# Substitutions in a minibinder against an Actinomycetes restriction endonuclease

The target is a restriction endonuclease from Actinomycetes, or possibly one domain of it.

Target sequence: LLEALTHEEFEYFVADLLRALGYQARVTPYVADGGVDVVAHKDPLGLEPPLLKVQCKHTAAVQSRPDVQRLIGTLSVGELGLFVTMGSYSRDAVDLERVRQDLRLLTGQDVVEMTLRHYKDLPQKWRSRMPMREIYVVDRESEGR

Starting binder, 63 residues: MKKIFHRGKEIETDYTDDDKIYEFEFMGLPHLAIFKSDGGLIIFEYDKKTKEFYQISKSEPKR

The site combines a target strand (M132 to E134), a helix carrying Q109, E113, L116 and R117, and nearby loops. The binder's third strand pairs with the target's backbone, while its later strands face the helix.

All structures and outcomes here are computed, not measured. Each design is compared with the template, the best binder up to that point.

## Design 1: D17→P and S57→R

If the binder undergoes D17→P and S57→R, its complex with the target is predicted to form far more readily. In strand 6, the binder's S57 hydrogen-bonds to target E113. Arginine reaches further, forming salt bridges with target D110 and E113 and packing against Q109. Loop position 17 has no lasting contact either way, so charge pairing is the likelier cause. Both substitutions enter the template.

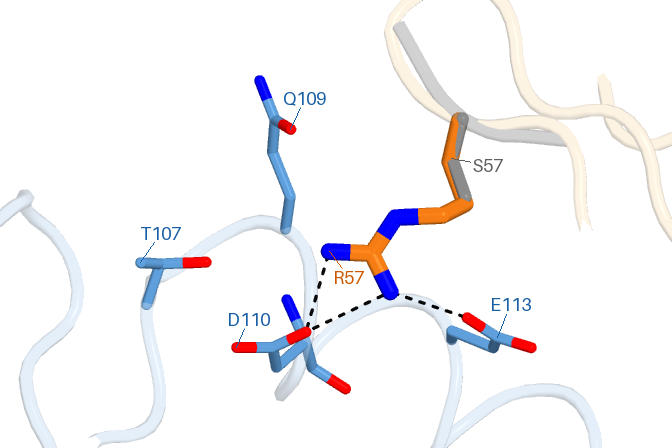
S57→R beside target Q109, D110 and E113, with the old side chain gray, the new one orange and target residues blue. Throughout, dashed lines are the polar contacts of just the one model drawn; the discussion ignores those that don't recur across predictions.

## Design 2: E12→D and L41→F

In silico, this variant's affinity is on par with the template's. In strand 5, phenylalanine covers the same target residues as leucine: E113, L116 and R117. Binder position 12 stays off the interface. There seems to be room for a ring at 41, but the template is unchanged.

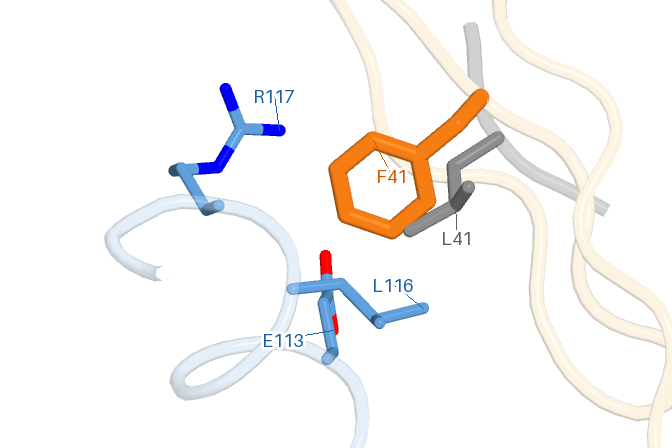
L41→F with target E113, L116 and R117.

## Design 3: F5→M and L41→T

This variant is expected to bind much less tightly than the template. It has no reliable modelled placement, so its contacts are unknown. The binder's F5, in strand 1, only grazes target V137, whereas L41 lies against the helix. Small, polar threonine may cover that surface poorly. Neither substitution is kept.

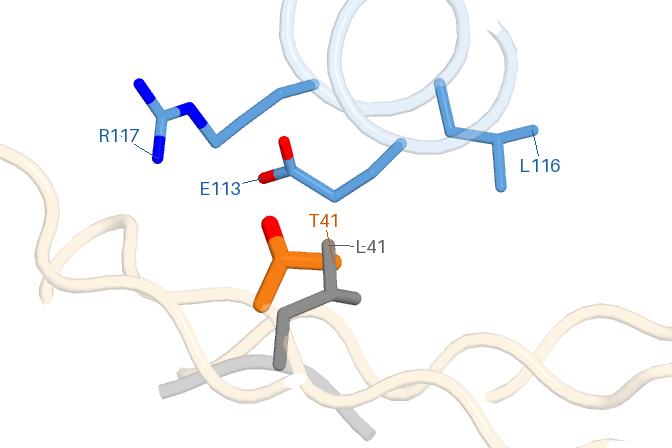
L41→T with target E113, L116 and R117.

## Design 4: F26→K and I56→V

With these substitutions, the complex is predicted to form less readily. In strand 3, the binder's F26 nestles among target L2, M86, V112 and M130. Lysine retains only V112 of these and forms a salt bridge with target E3. In strand 6, valine nearly loses isoleucine's contact with target Q109. A new charge pair apparently cannot repay the lost packing, and the template stands.

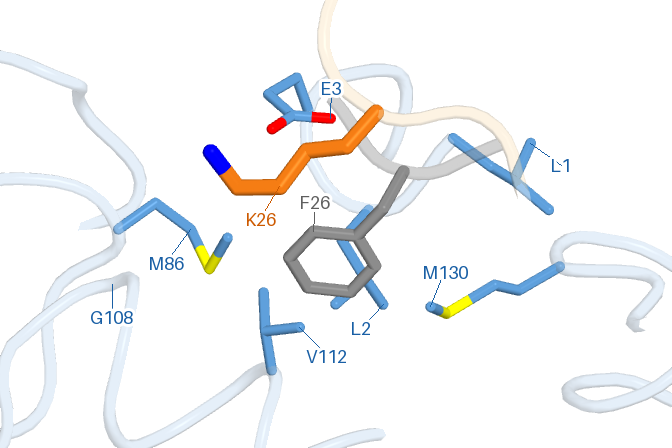
F26→K with target L2, E3, M86, V112 and M130.

## Design 5: E12→A and E23→P

Computed affinity falls far below the template's, and no dependable binding arrangement emerges. The binder's E12 has no lasting target contact, but E23, in strand 3, pairs backbone to backbone with target R133. Proline lacks an amide hydrogen and distorts strands, so it probably disrupts that pairing. Both substitutions are dropped.

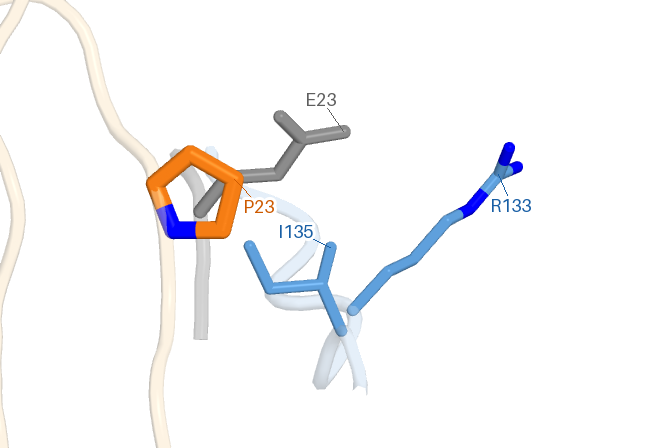
E23→P with target R133 and I135.

## Design 6: F5→K and S59→Q

This variant is predicted to bind less tightly than the template. In strand 6, the binder's S59 hydrogen-bonds to target E113 and R117, which glutamine only brushes. The longer side chain may overshoot these partners. Binder position 5 remains marginal. Neither substitution is kept.

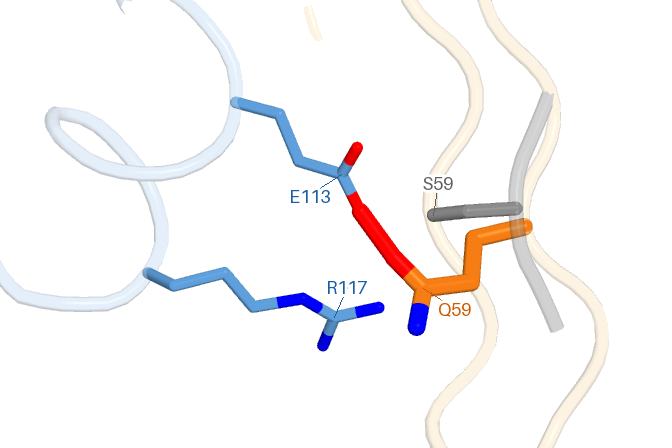
S59→Q with target E113 and R117.

## Design 7: M27→L and E60→D

After these loop substitutions, the complex is expected to form less readily. The binder's M27 packs against target L2, E3 and M86, while leucine merely skims the last two. Methionine's flexible, unbranched chain may fit better here. Binder position 60 grazes target R117 either way. The template stands.

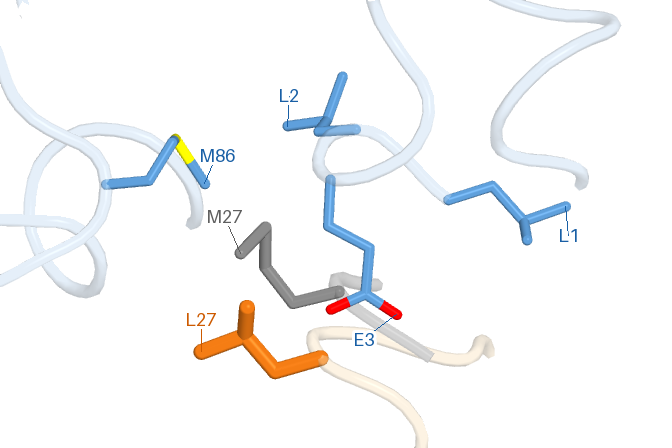
M27→L with target L2, E3 and M86.

## Design 8: K3→T and E23→I

In silico, affinity is level with the template's. Isoleucine at binder position 23 gives up the salt bridge to target R133 but preserves the backbone hydrogen bond and the packing on R133 and I135. Binder position 3, in strand 1, has no lasting contact. Alongside design 5, this suggests that the backbone at 23 matters more than the charge. The template is unchanged.

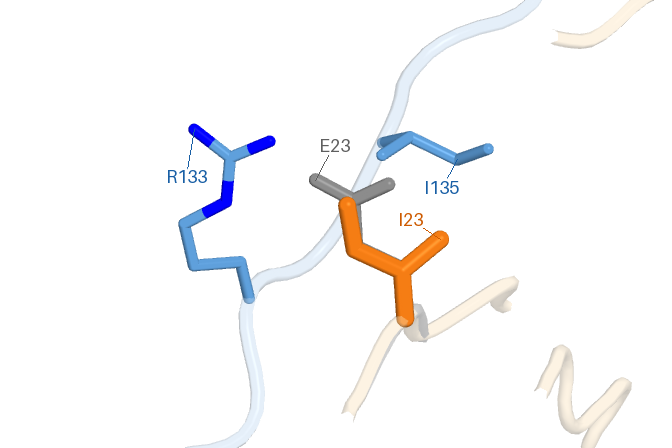
E23→I with target R133 and I135.

## Design 9: E12→K and A33→S

This variant is predicted to bind more tightly than the template. Binder position 12, in strand 2, stays off the interface, and serine in strand 4 touches target L116 as alanine does. Elsewhere, the binder's F26 gains target T115 and its M27 gains L5 and F10, while both lose L2. This repacking may help, but the substituted residues' own contacts do not explain the result. Both substitutions join the template.

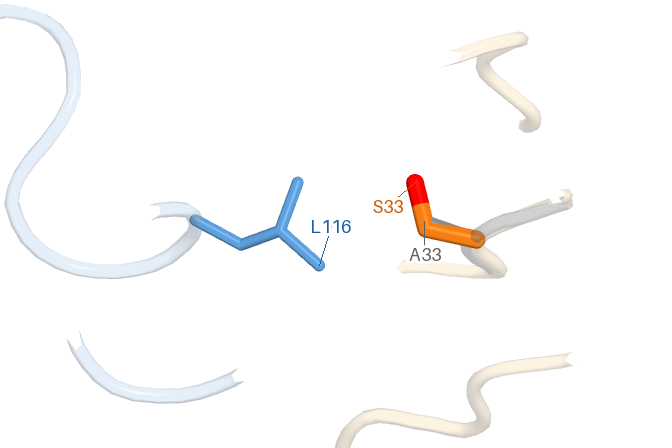
A33→S with target L116.

## Design 10: I56→A and R57→W

With these substitutions, the complex is predicted to form far less readily, and its geometry becomes uncertain. Alanine removes most of the side chain that packs on target Q109, and tryptophan cannot form arginine's salt bridges with target D110 and E113. Either loss could be responsible. Neither substitution is kept.

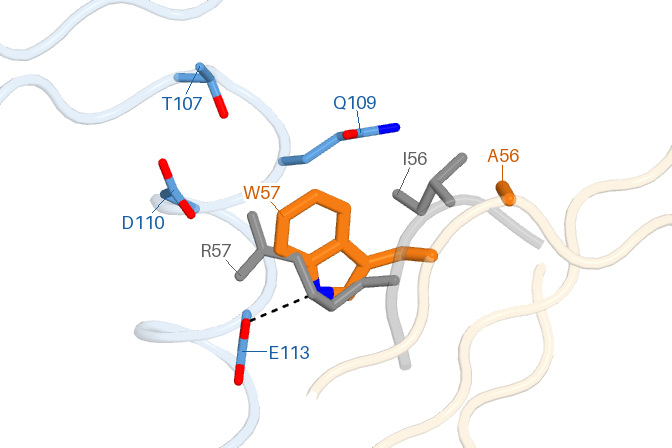
R57→W and I56→A with target Q109, D110 and E113.

## Design 11: K3→E and I56→V

Computed affinity declines sharply relative to the template. Glutamate at binder position 3 gains a salt bridge with target R140, but valine at 56 loses the backbone hydrogen bond and most packing with target Q109. The binder's F26 and M27 also lose the contacts gained in design 9. Valine is again a suspect, though it is never tested alone. The template stands.

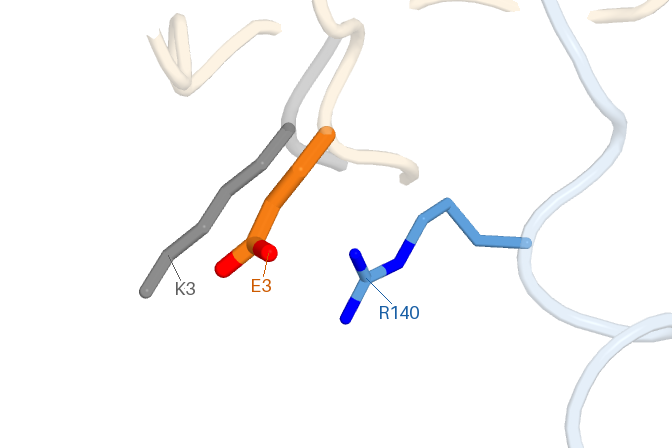
K3→E with target R140.

## Design 12: P30→N and F35→L

This variant is expected to bind less tightly than the template. In strand 4, the binder's F35 packs on target L116 and M132, while leucine holds neither, and binder S33 also loses L116. Position 30 of the binder has no lasting contact, so the ring's reach probably matters. Both substitutions are dropped.

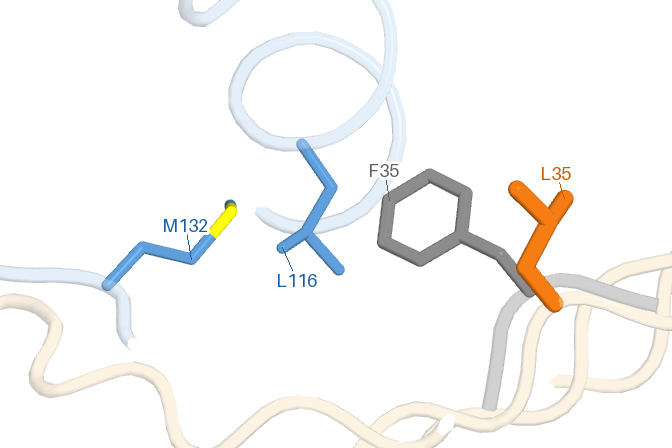
F35→L with target L116 and M132.

## Design 13: K2→H and H31→V

With this pair, the complex is predicted to form about as readily as before. In strand 1, histidine replaces lysine's salt bridge to target D139 with a hydrogen bond and packing, seemingly a fair exchange. Valine at binder position 31 loses only a faint contact with target V112. The template is unchanged.

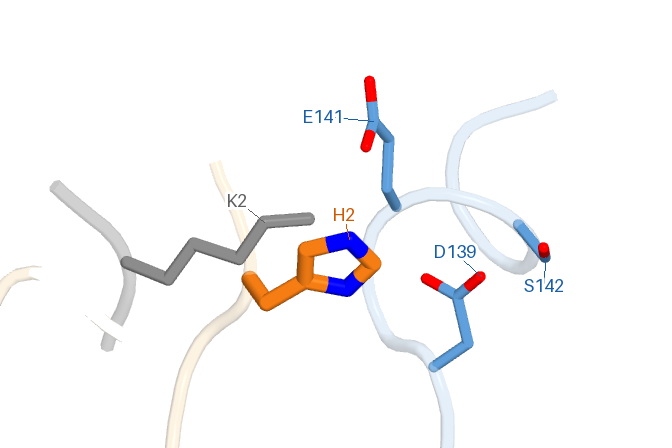
K2→H with target D139, E141 and S142.

## Design 14: K20→H and I56→S

In silico, affinity declines relative to the template. In strand 3, histidine gains a hydrogen bond to target E134, which lysine only grazes. Serine at binder position 56 keeps both the backbone bond and packing with target Q109, while binder S33 loses target L116. These contacts offer no clear explanation. Neither substitution is kept.

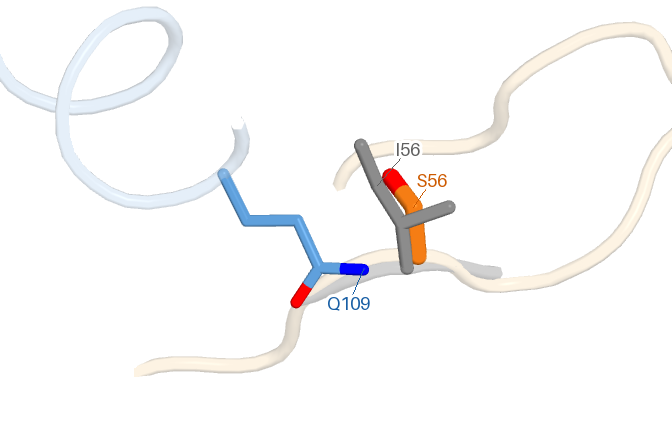
I56→S with target Q109.

## Design 15: E10→A and E60→A

This variant is predicted to bind less tightly than the template. Binder position 10, in strand 2, stays off the interface, and alanine at 60 retains the backbone hydrogen bond to target R117. Binder S33 again loses target L116, but the cause of the decline is unclear. The template stands.

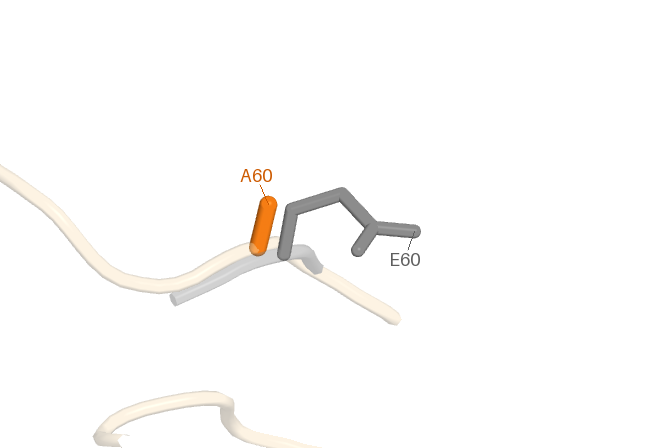
E60→A, with no target residue near enough to be drawn.

## Design 16: R57→S and E60→D

After these substitutions, the complex is expected to form far less readily. Serine at binder position 57 trades the salt bridges with target D110 and E113 for a hydrogen bond to E113. Aspartate at 60 loses the backbone bond to target R117. The result mirrors design 1 and supports a role for arginine, although aspartate may share the blame. Both substitutions are dropped.

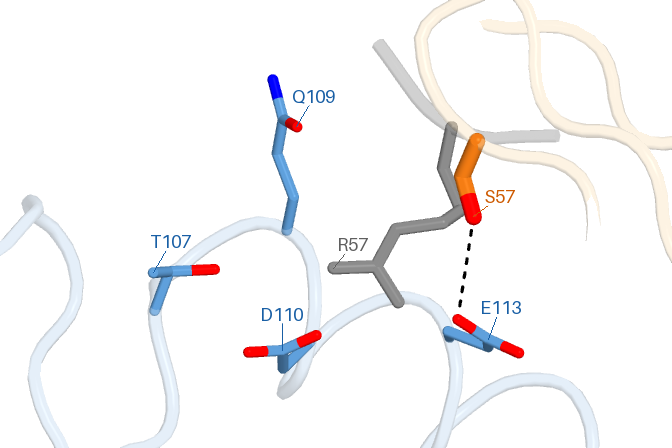
R57→S with target Q109, D110 and E113.

## Design 17: F5→L and H6→L

Computed affinity improves over the template's. In strand 1, the binder's F5 skims target V137, V138 and R140, and its H6 skims I135. Neither leucine makes a lasting contact, so the interface does not explain the gain. Both substitutions enter the template.

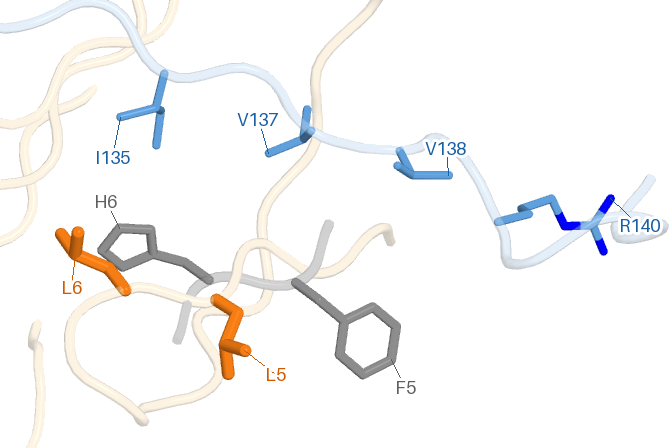
F5→L and H6→L with target I135, V137, V138 and R140.

## The final binder

Design 17 is the best overall, carrying F5→L, H6→L, E12→K, D17→P, A33→S and S57→R. It is predicted to bind far more tightly than the starting binder, with a confidently modelled interface.

Final sequence: MKKILLRGKEIKTDYTPDDKIYEFEFMGLPHLSIFKSDGGLIIFEYDKKTKEFYQIRKSEPKR

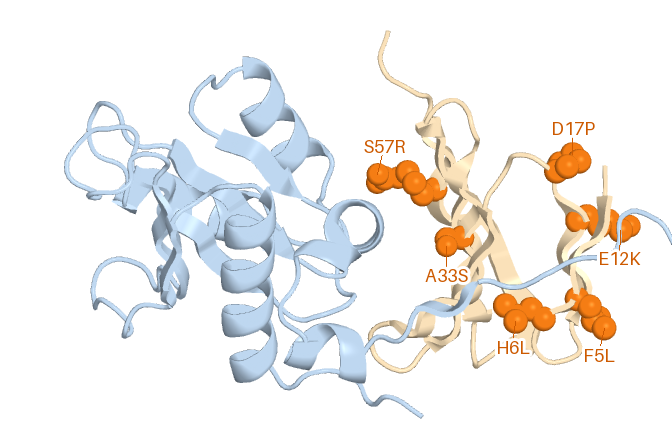
The final complex, with the target pale blue, the binder pale orange and side chains that differ from the start as orange spheres.

## What this target wants

Because substitutions come in pairs, the preferences at individual positions are inferences.

The predictions favor an unbroken binder strand from positions 21 to 25, paired with the backbone of target I135, R133 and P131. Position 23 accepts glutamate or isoleucine, but proline is best avoided.

They also favor large hydrophobic side chains. The binder's F24, F26 and M27 cover a patch that includes target F10, M86, T115 and M130, while its F35, I43 and leucine or phenylalanine at 41 cover target L116.

Along the helix's polar surface, the favored binder residues are arginine at 57 for target D110 and E113, isoleucine at 56 for Q109, and serine at 59 for E113. Glutamate is preferred at binder position 60, and lysine or histidine suits position 2, opposite target D139.

The predictions disfavor shrinking binder positions 35, 41 or 56, placing lysine at 26 or leucine at 27, and removing the positive charge at 57. A new salt bridge at the edge does not appear to make up for lost packing.